# Fitting a helical minibinder to Gp107

The site on Gp107 poses a problem of mixed chemistry. Its helices present a broad surface of aromatic rings, methionines and small side chains, interrupted by tyrosine hydroxyls and acidic groups. A binder has to cover the greasy parts without stranding the polar ones.

Target sequence: MLLLLLSHFVGDYTFQTEYMALNKGKDNYILAAHVATWTYVIYMMAHFLGLHVSEELLVFVLFIPHYVMDYIKARNNLWCKKVSPKLALTIDQSFHFLQIIVFYMIAR

Starting binder, 63 residues: SPRESLLRFGAFVRDPILDVASRRADEYYAAGRGPEESYERDVARVELFLAFLDAAEAWVRSQ

Modelled complex:
Amino acid sequence: MLLLLLSHFVGDYTFQTEYMALNKGKDNYILAAHVATWTYVIYMMAHFLGLHVSEELLVFVLFIPHYVMDYIKARNNLWCKKVSPKLALTIDQSFHFLQIIVFYMIAR
Amino acid sequence: SPRESLLRFGAFVRDPILDVASRRADEYYAAGRGPEESYERDVARVELFLAFLDAAEAWVRSQ
């Protein structure tokens, strides 16, 4: 579990360039590249840990929910207006932690 | 097979990352849209990710 959470930070922060971070809100292809990278890093760690990972898990628990959450965060100014920037970041990261927990509980 | 699936996925992500994080990013910075320091950090991160992809492929194939 701990190593999967570390992999989340590697995919979400370490392997996200500043160019990608600034432009994924304007270009769905850039967003997809970021989310695919994150999904791959978690998949690689899960394989290293000997977990049982299906394509359905990768698509429906990791990729799509991350893509949708990042898309909403980047493009929904009304959502950002209704909460502080600090709370928005906390909600976003809490969602991704929940994704990792659900992924692990199914793959284990 | 999980081994073949992982290898295929790694190959699948490589091309979009090279397109987005290198080719398009080079154009973005050449147009003056970001500071040179950001470009240098971005290049280092892309190199790190490509090295990670290579290491992951080698490890999976060694199993």

The binder lies across the site with two helices. Each mutant is made from, and compared with, the best design so far, called the reference. All structures and effects here are computed, and none has been confirmed by experiment.

## Tyr28 to Asn and Arg41 to Lys

When introduced into this binder, Tyr28 to Asn and Arg41 to Lys have no clear effect on predicted binding. Asn28 gives up the ring's packing on target Tyr19, and Lys41 drops the salt bridge to target Glu18. New polar contacts elsewhere, including a salt bridge from binder Arg8 to target Glu55, may compensate. The starting design remains the reference.

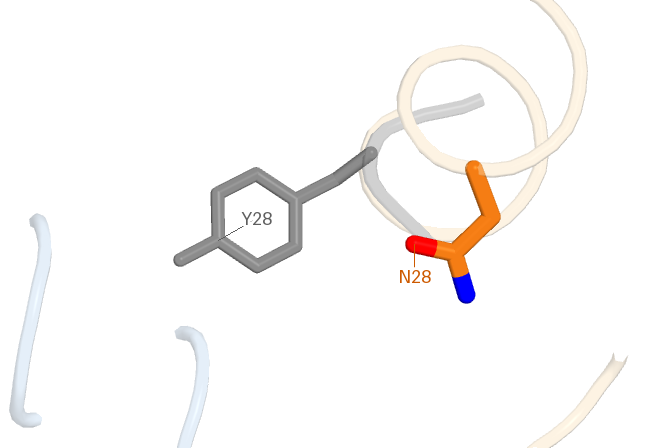
Tyr28 to Asn, with no target residue near enough to draw; close-ups show old side chains in gray, new ones in orange and target residues in blue. Dashes in these pictures mark polar contacts in a single prediction; some don't hold up in repeat predictions, and the text doesn't count them.

## Asp42 to Asn and Phe52 to Met

In the model, Asp42 to Asn with Phe52 to Met renders the binder less sticky toward the target. Asn42 removes a like charge beside target Glu18, but loses the aspartate's hydrogen bonds to the backbone of target Glu18 and Tyr19. Met52 keeps the ring's target partners, Phe15, Tyr40 and Met44, and adds Val41, while binder Trp59 and Val60 leave Met44. The lost hydrogen bonds are a plausible cause, though either mutation could be responsible. Neither is kept.

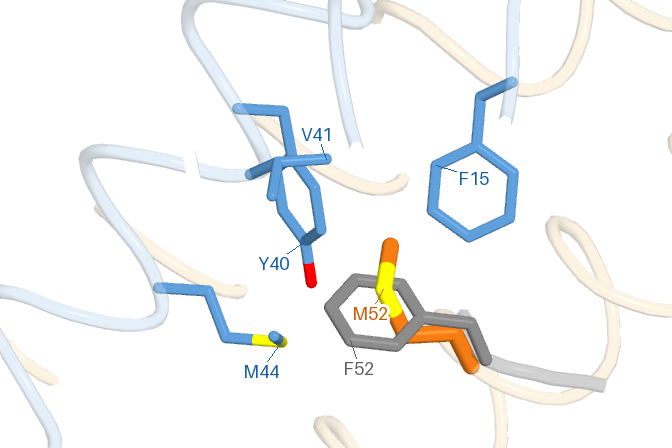
Phe52 to Met beside target Phe15, Tyr40, Val41 and Met44.

## Ile17 to Met and Tyr28 to Arg

Ile17 to Met with Tyr28 to Arg is likely a wash. On helix 1, Met17 retains target Met20 but loses Ala33, which binder Pro16 now covers. Arg28 finds no lasting partner. Having twice been replaced without a net penalty, the ring at position 28 appears dispensable. The reference stands.

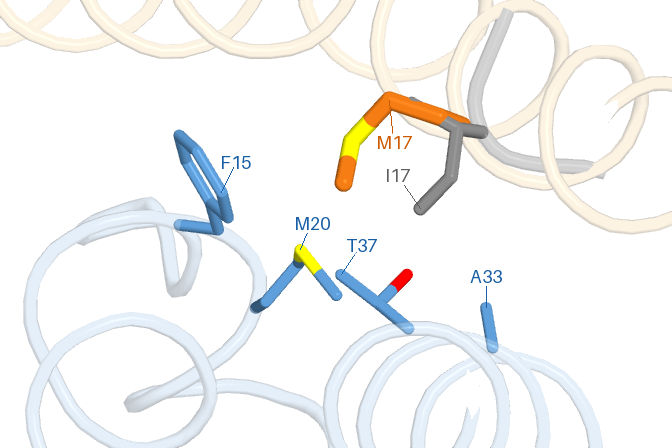
Ile17 to Met among target Phe15, Met20, Ala33 and Thr37.

## Leu6 to Pro

Leu6 to Pro improves predicted binding and becomes the reference. Near the start of helix 1, the leucine rests against target Tyr40, Tyr43, Met44 and His47, and proline keeps all but Tyr40. Farther along, binder Pro16 meets target Ala33 and binder Asp19 hydrogen-bonds to target Tyr29, while binder Arg24 loses its salt bridge to target Asp27. Proline is usually easier to accommodate near a helix's beginning and may adjust how this one sits, but the local contacts do not explain the gain.

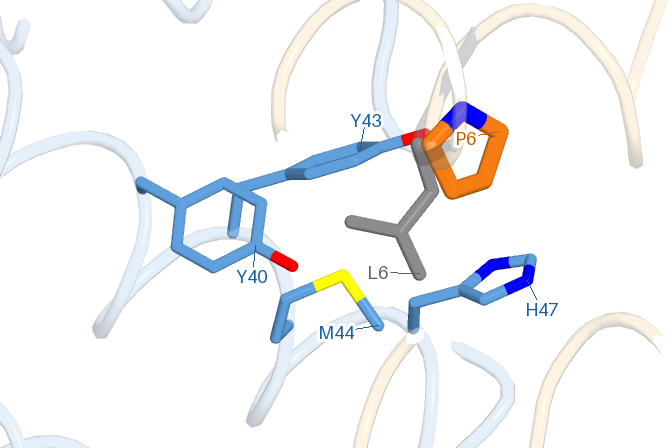
Leu6 to Pro against target Tyr40, Tyr43, Met44 and His47.

## Arg23 to Gln and Leu53 to Phe

Arg23 to Gln with Leu53 to Phe makes the modelled binder far less sticky. In the reference, Arg23 lies against target Tyr19 and Tyr29 and pairs with Asp27, whereas neutral Gln23 keeps only Tyr19. Phe53 still meets target Tyr40, but binder Phe49 loses that contact. The missing salt bridge, crowding by the new ring, or both could account for the drop. The mutant is discarded.

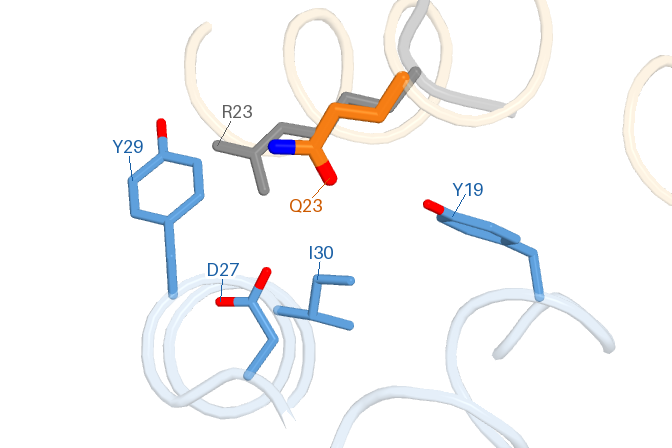
Arg23 to Gln near target Tyr19, Asp27, Tyr29 and Ile30.

## Ser38 to Ala and Leu48 to Pro

Ser38 to Ala with Leu48 to Pro is likely a major setback. Ala38 has no hydroxyl to offer target Glu18, and binder Arg41 and Asp42 also lose their bonds to that residue. Pro48 only grazes target Phe15, where leucine packs. Lacking a backbone NH, a proline in the middle of helix 2 may also distort it, although its cost cannot be separated from that of Ala38. The reference is unchanged.

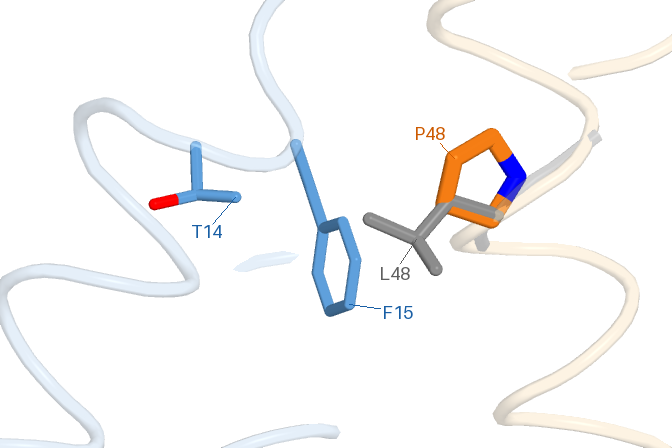
Leu48 to Pro next to target Thr14 and Phe15.

## Ser5 to Arg and Pro16 to Leu

Together, Ser5 to Arg and Pro16 to Leu strengthen predicted binding. Ser5 scarcely reaches target Tyr43, while the long arginine lies along Tyr43 and Glu55 and hydrogen-bonds to Tyr43 and the backbone of target Val53. Leu16 keeps target Ala33, adds Tyr29 and restores a backbone NH within helix 1. Either could supply the gain, and both enter the reference.

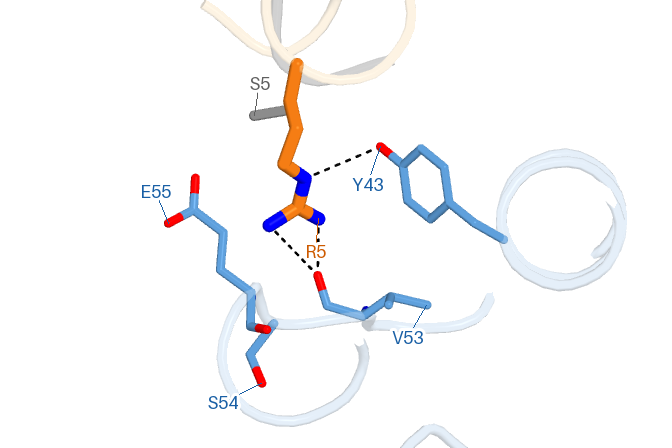
Ser5 to Arg with target Tyr43, Val53, Ser54 and Glu55.

## Pro2 to His

As modelled, Pro2 to His leaves the binder no more or less sticky. In the loop before helix 1, both side chains merely brush target His47, so there seems little to gain or lose. Pro2 stays.

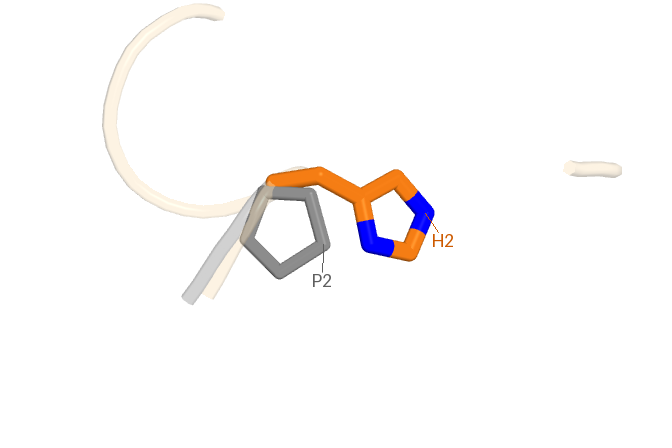
Pro2 to His, with no target residue within drawing distance.

## Ile17 to Gln

Ile17 to Gln is expected to be a wash. Isoleucine's packing on target Met20 gives way to a hydrogen bond with target Thr37, and binder Val20 regains target Ile30. This spot offers both polar and nonpolar partners, and the trade appears even. The reference keeps Ile17.

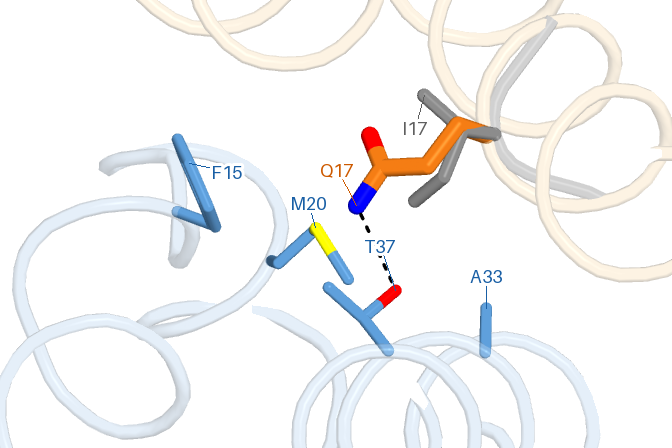
Ile17 to Gln amid target Phe15, Met20, Ala33 and Thr37.

## Ile17 to Gln and Leu53 to Val

Introduced together, Ile17 to Gln and Leu53 to Val have no appreciable effect on predicted binding. Gln17 again bonds to target Thr37, Val53 still reaches target Tyr40, and binder Ala56 picks up target Met44. Since Gln17 alone changes little, the shorter side chain at 53 appears tolerated. Neither is carried forward.

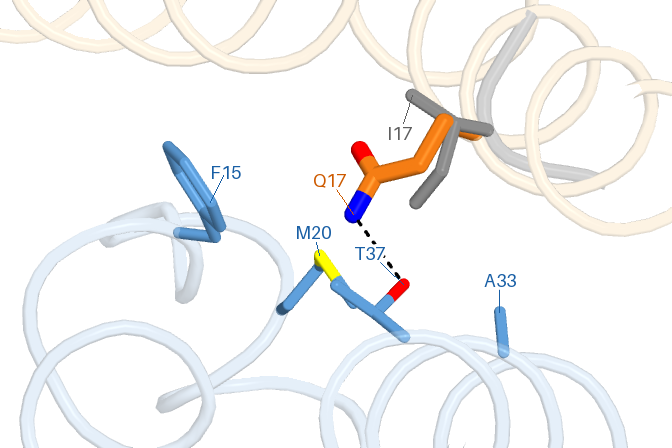
Ile17 to Gln in the double mutant, with target Phe15, Met20, Ala33 and Thr37.

## Ala30 to Arg

Ala30 to Arg renders the binder about as sticky as before in the model. Neither residue, late in helix 1, holds a contact with the target, so the added charge presumably meets only solvent. Binder Phe49 slips off target Tyr40 without evident cost. The reference is retained.

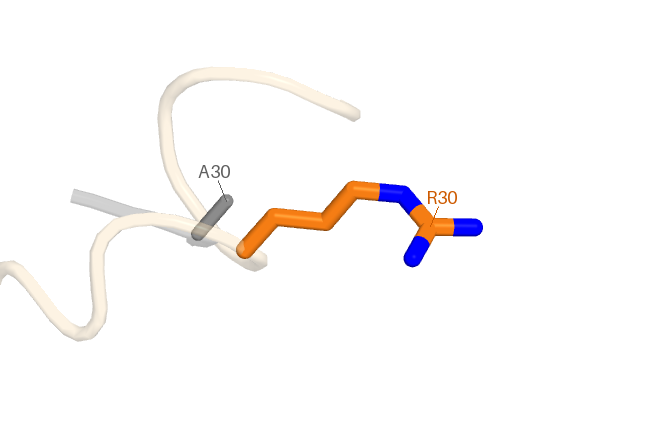
Ala30 to Arg, too far from the target for any of its residues to be drawn.

## Arg5 to Tyr and Phe9 to Ile

Arg5 to Tyr with Phe9 to Ile is likely a setback. Tyr5 still touches target Glu55 but loses the hydrogen bonds to Tyr43 and Val53. Ile9 keeps target Tyr40 and Tyr43 without reaching Thr39 or Leu58, as the larger ring does. Both mutations thin the interface at this end of helix 1, so either may contribute, and both are dropped.

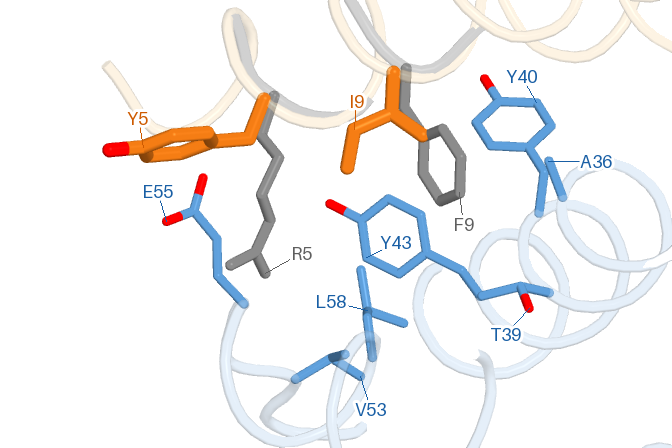
Arg5 to Tyr and Phe9 to Ile near target Thr39, Tyr40, Tyr43, Val53, Glu55 and Leu58.

## Asp19 to Glu and Ser22 to Leu

In this binder, Asp19 to Glu and Ser22 to Leu improve predicted binding and give a new reference. The direct contacts do not show why: Glu19 loses the hydrogen bond to target Tyr29, and position 22 has no lasting target partner before or after. Nearby, binder Val20 trades target Tyr19 for Ile30 and Ala33, and binder Arg24 takes over the salt bridge to target Asp27 from Arg23. Both new residues favor helices more than the old ones, which may help seat this segment.

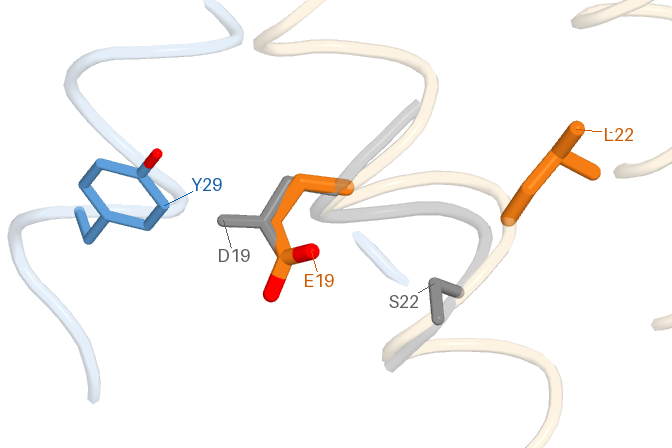
Asp19 to Glu and Ser22 to Leu beside target Tyr29.

## Ala25 to Leu and Leu53 to Ile

Ala25 to Leu with Leu53 to Ile is predicted to make the binder far less sticky. Position 25 still meets target Tyr19, and position 53 target Tyr40. However, binder Val13, Ile17 and Tyr29 lose target Ala36, Met20 and Tyr19 respectively, suggesting that a bulkier residue at 25 lifts helix 1. Ile53 may contribute, though valine, also beta-branched, is tolerated there. Neither is adopted.

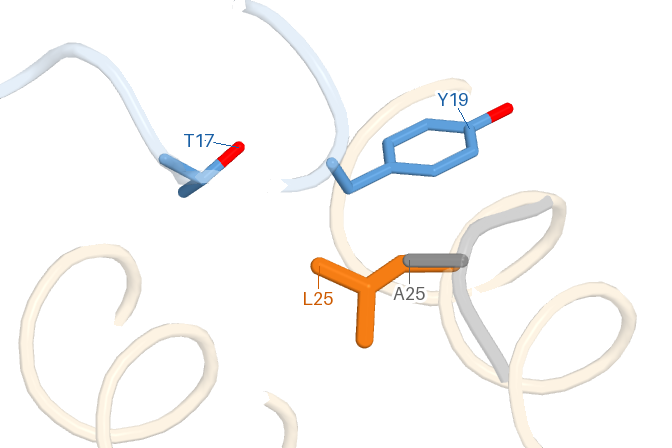
Ala25 to Leu next to target Thr17 and Tyr19.

## Ala21 to Phe and Trp59 to Tyr

Ala21 to Phe with Trp59 to Tyr is expected to be a setback. Phe21 reaches target Met20 and Thr37, but binder Ile17 loses Met20 and binder Val13 loses target Ala36, so the ring may displace existing packing. Late in helix 2, Tyr59 keeps only target Phe48, whereas the broader indole also covers Met44 and His47. Either change could be costly, and the reference stays.

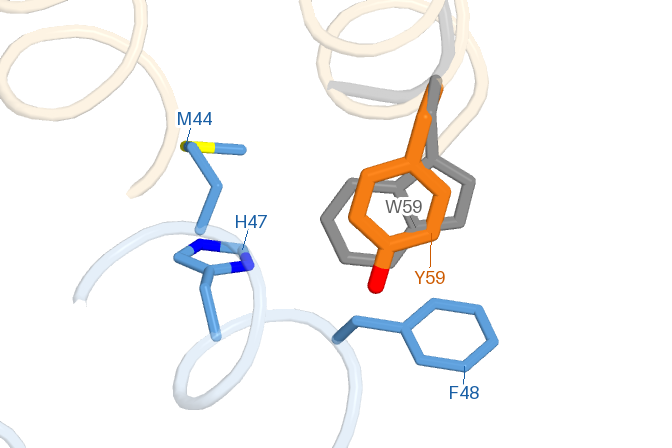
Trp59 to Tyr against target Met44, His47 and Phe48.

## Leu16 to Ala and Arg45 to Lys

Leu16 to Ala and Arg45 to Lys together leave predicted binding essentially unchanged. Ala16 largely withdraws from target Tyr29 and Ala33. Lys45 still lies along target Thr14 and Thr17, exchanging arginine's hydrogen bond to the Thr14 backbone for bonds to the backbone of target Tyr13 and Gln16. Both mutations may be tolerated, or their effects may cancel. Neither is kept.

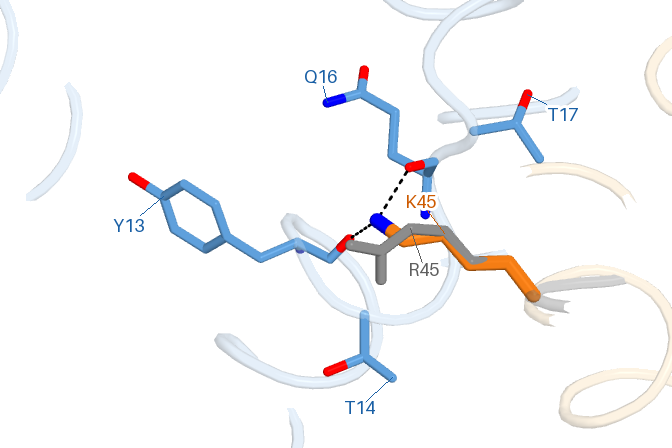
Arg45 to Lys with target Tyr13, Thr14, Gln16 and Thr17.

## What the predictions favor

The best design carries Ser5 to Arg, Leu6 to Pro, Pro16 to Leu, Asp19 to Glu and Ser22 to Leu. Its predicted binding is far better than that of the starting design, and its interface is modelled with confidence.

Final binder: SPRERPLRFGAFVRDLILEVALRRADEYYAAGRGPEESYERDVARVELFLAFLDAAEAWVRSQ

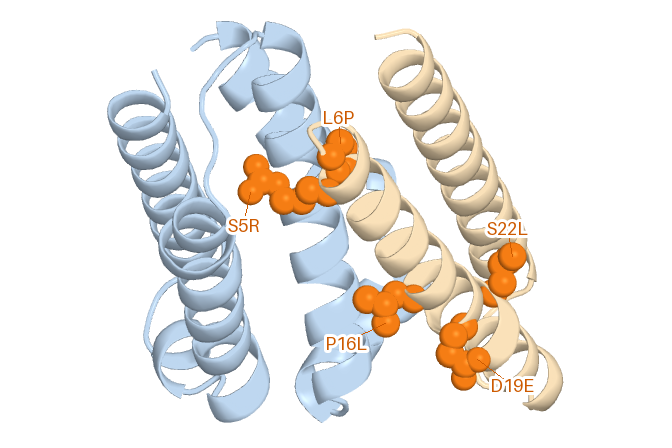
The final complex, with the target in pale blue, the binder in pale orange and side chains that differ from the start as orange spheres.

Since most mutations come in pairs, most preferences are inferences. The predictions favor a nonpolar core over target Phe15, Tyr40, Tyr43, Met44, His47 and Phe48, built from large aromatics at binder positions 9, 49, 52 and 59, aliphatic side chains at 13, 48 and 53, and proline at 6, the only gain traced to a single mutation. Binder Val20 extends this cover to target Tyr29, Ile30 and Ala33, with helix-friendly residues at 16, 19 and 22.

Around the core, the models favor binder Arg5 reaching target Tyr43 and Val53, an arginine at 23 or 24 for target Asp27, binder Ser38 and Asp42 at target Glu18, and a long basic side chain at 45. Binder positions 2, 17, 28 and 30 appear permissive. The changes to avoid are those seen in mutants with weaker predicted binding: proline in the middle of helix 2, added bulk at 21 or 25, phenylalanine or isoleucine at 53, smaller side chains at 9 or 59, and removal of the hydrogen-bonding groups at 38 and 42.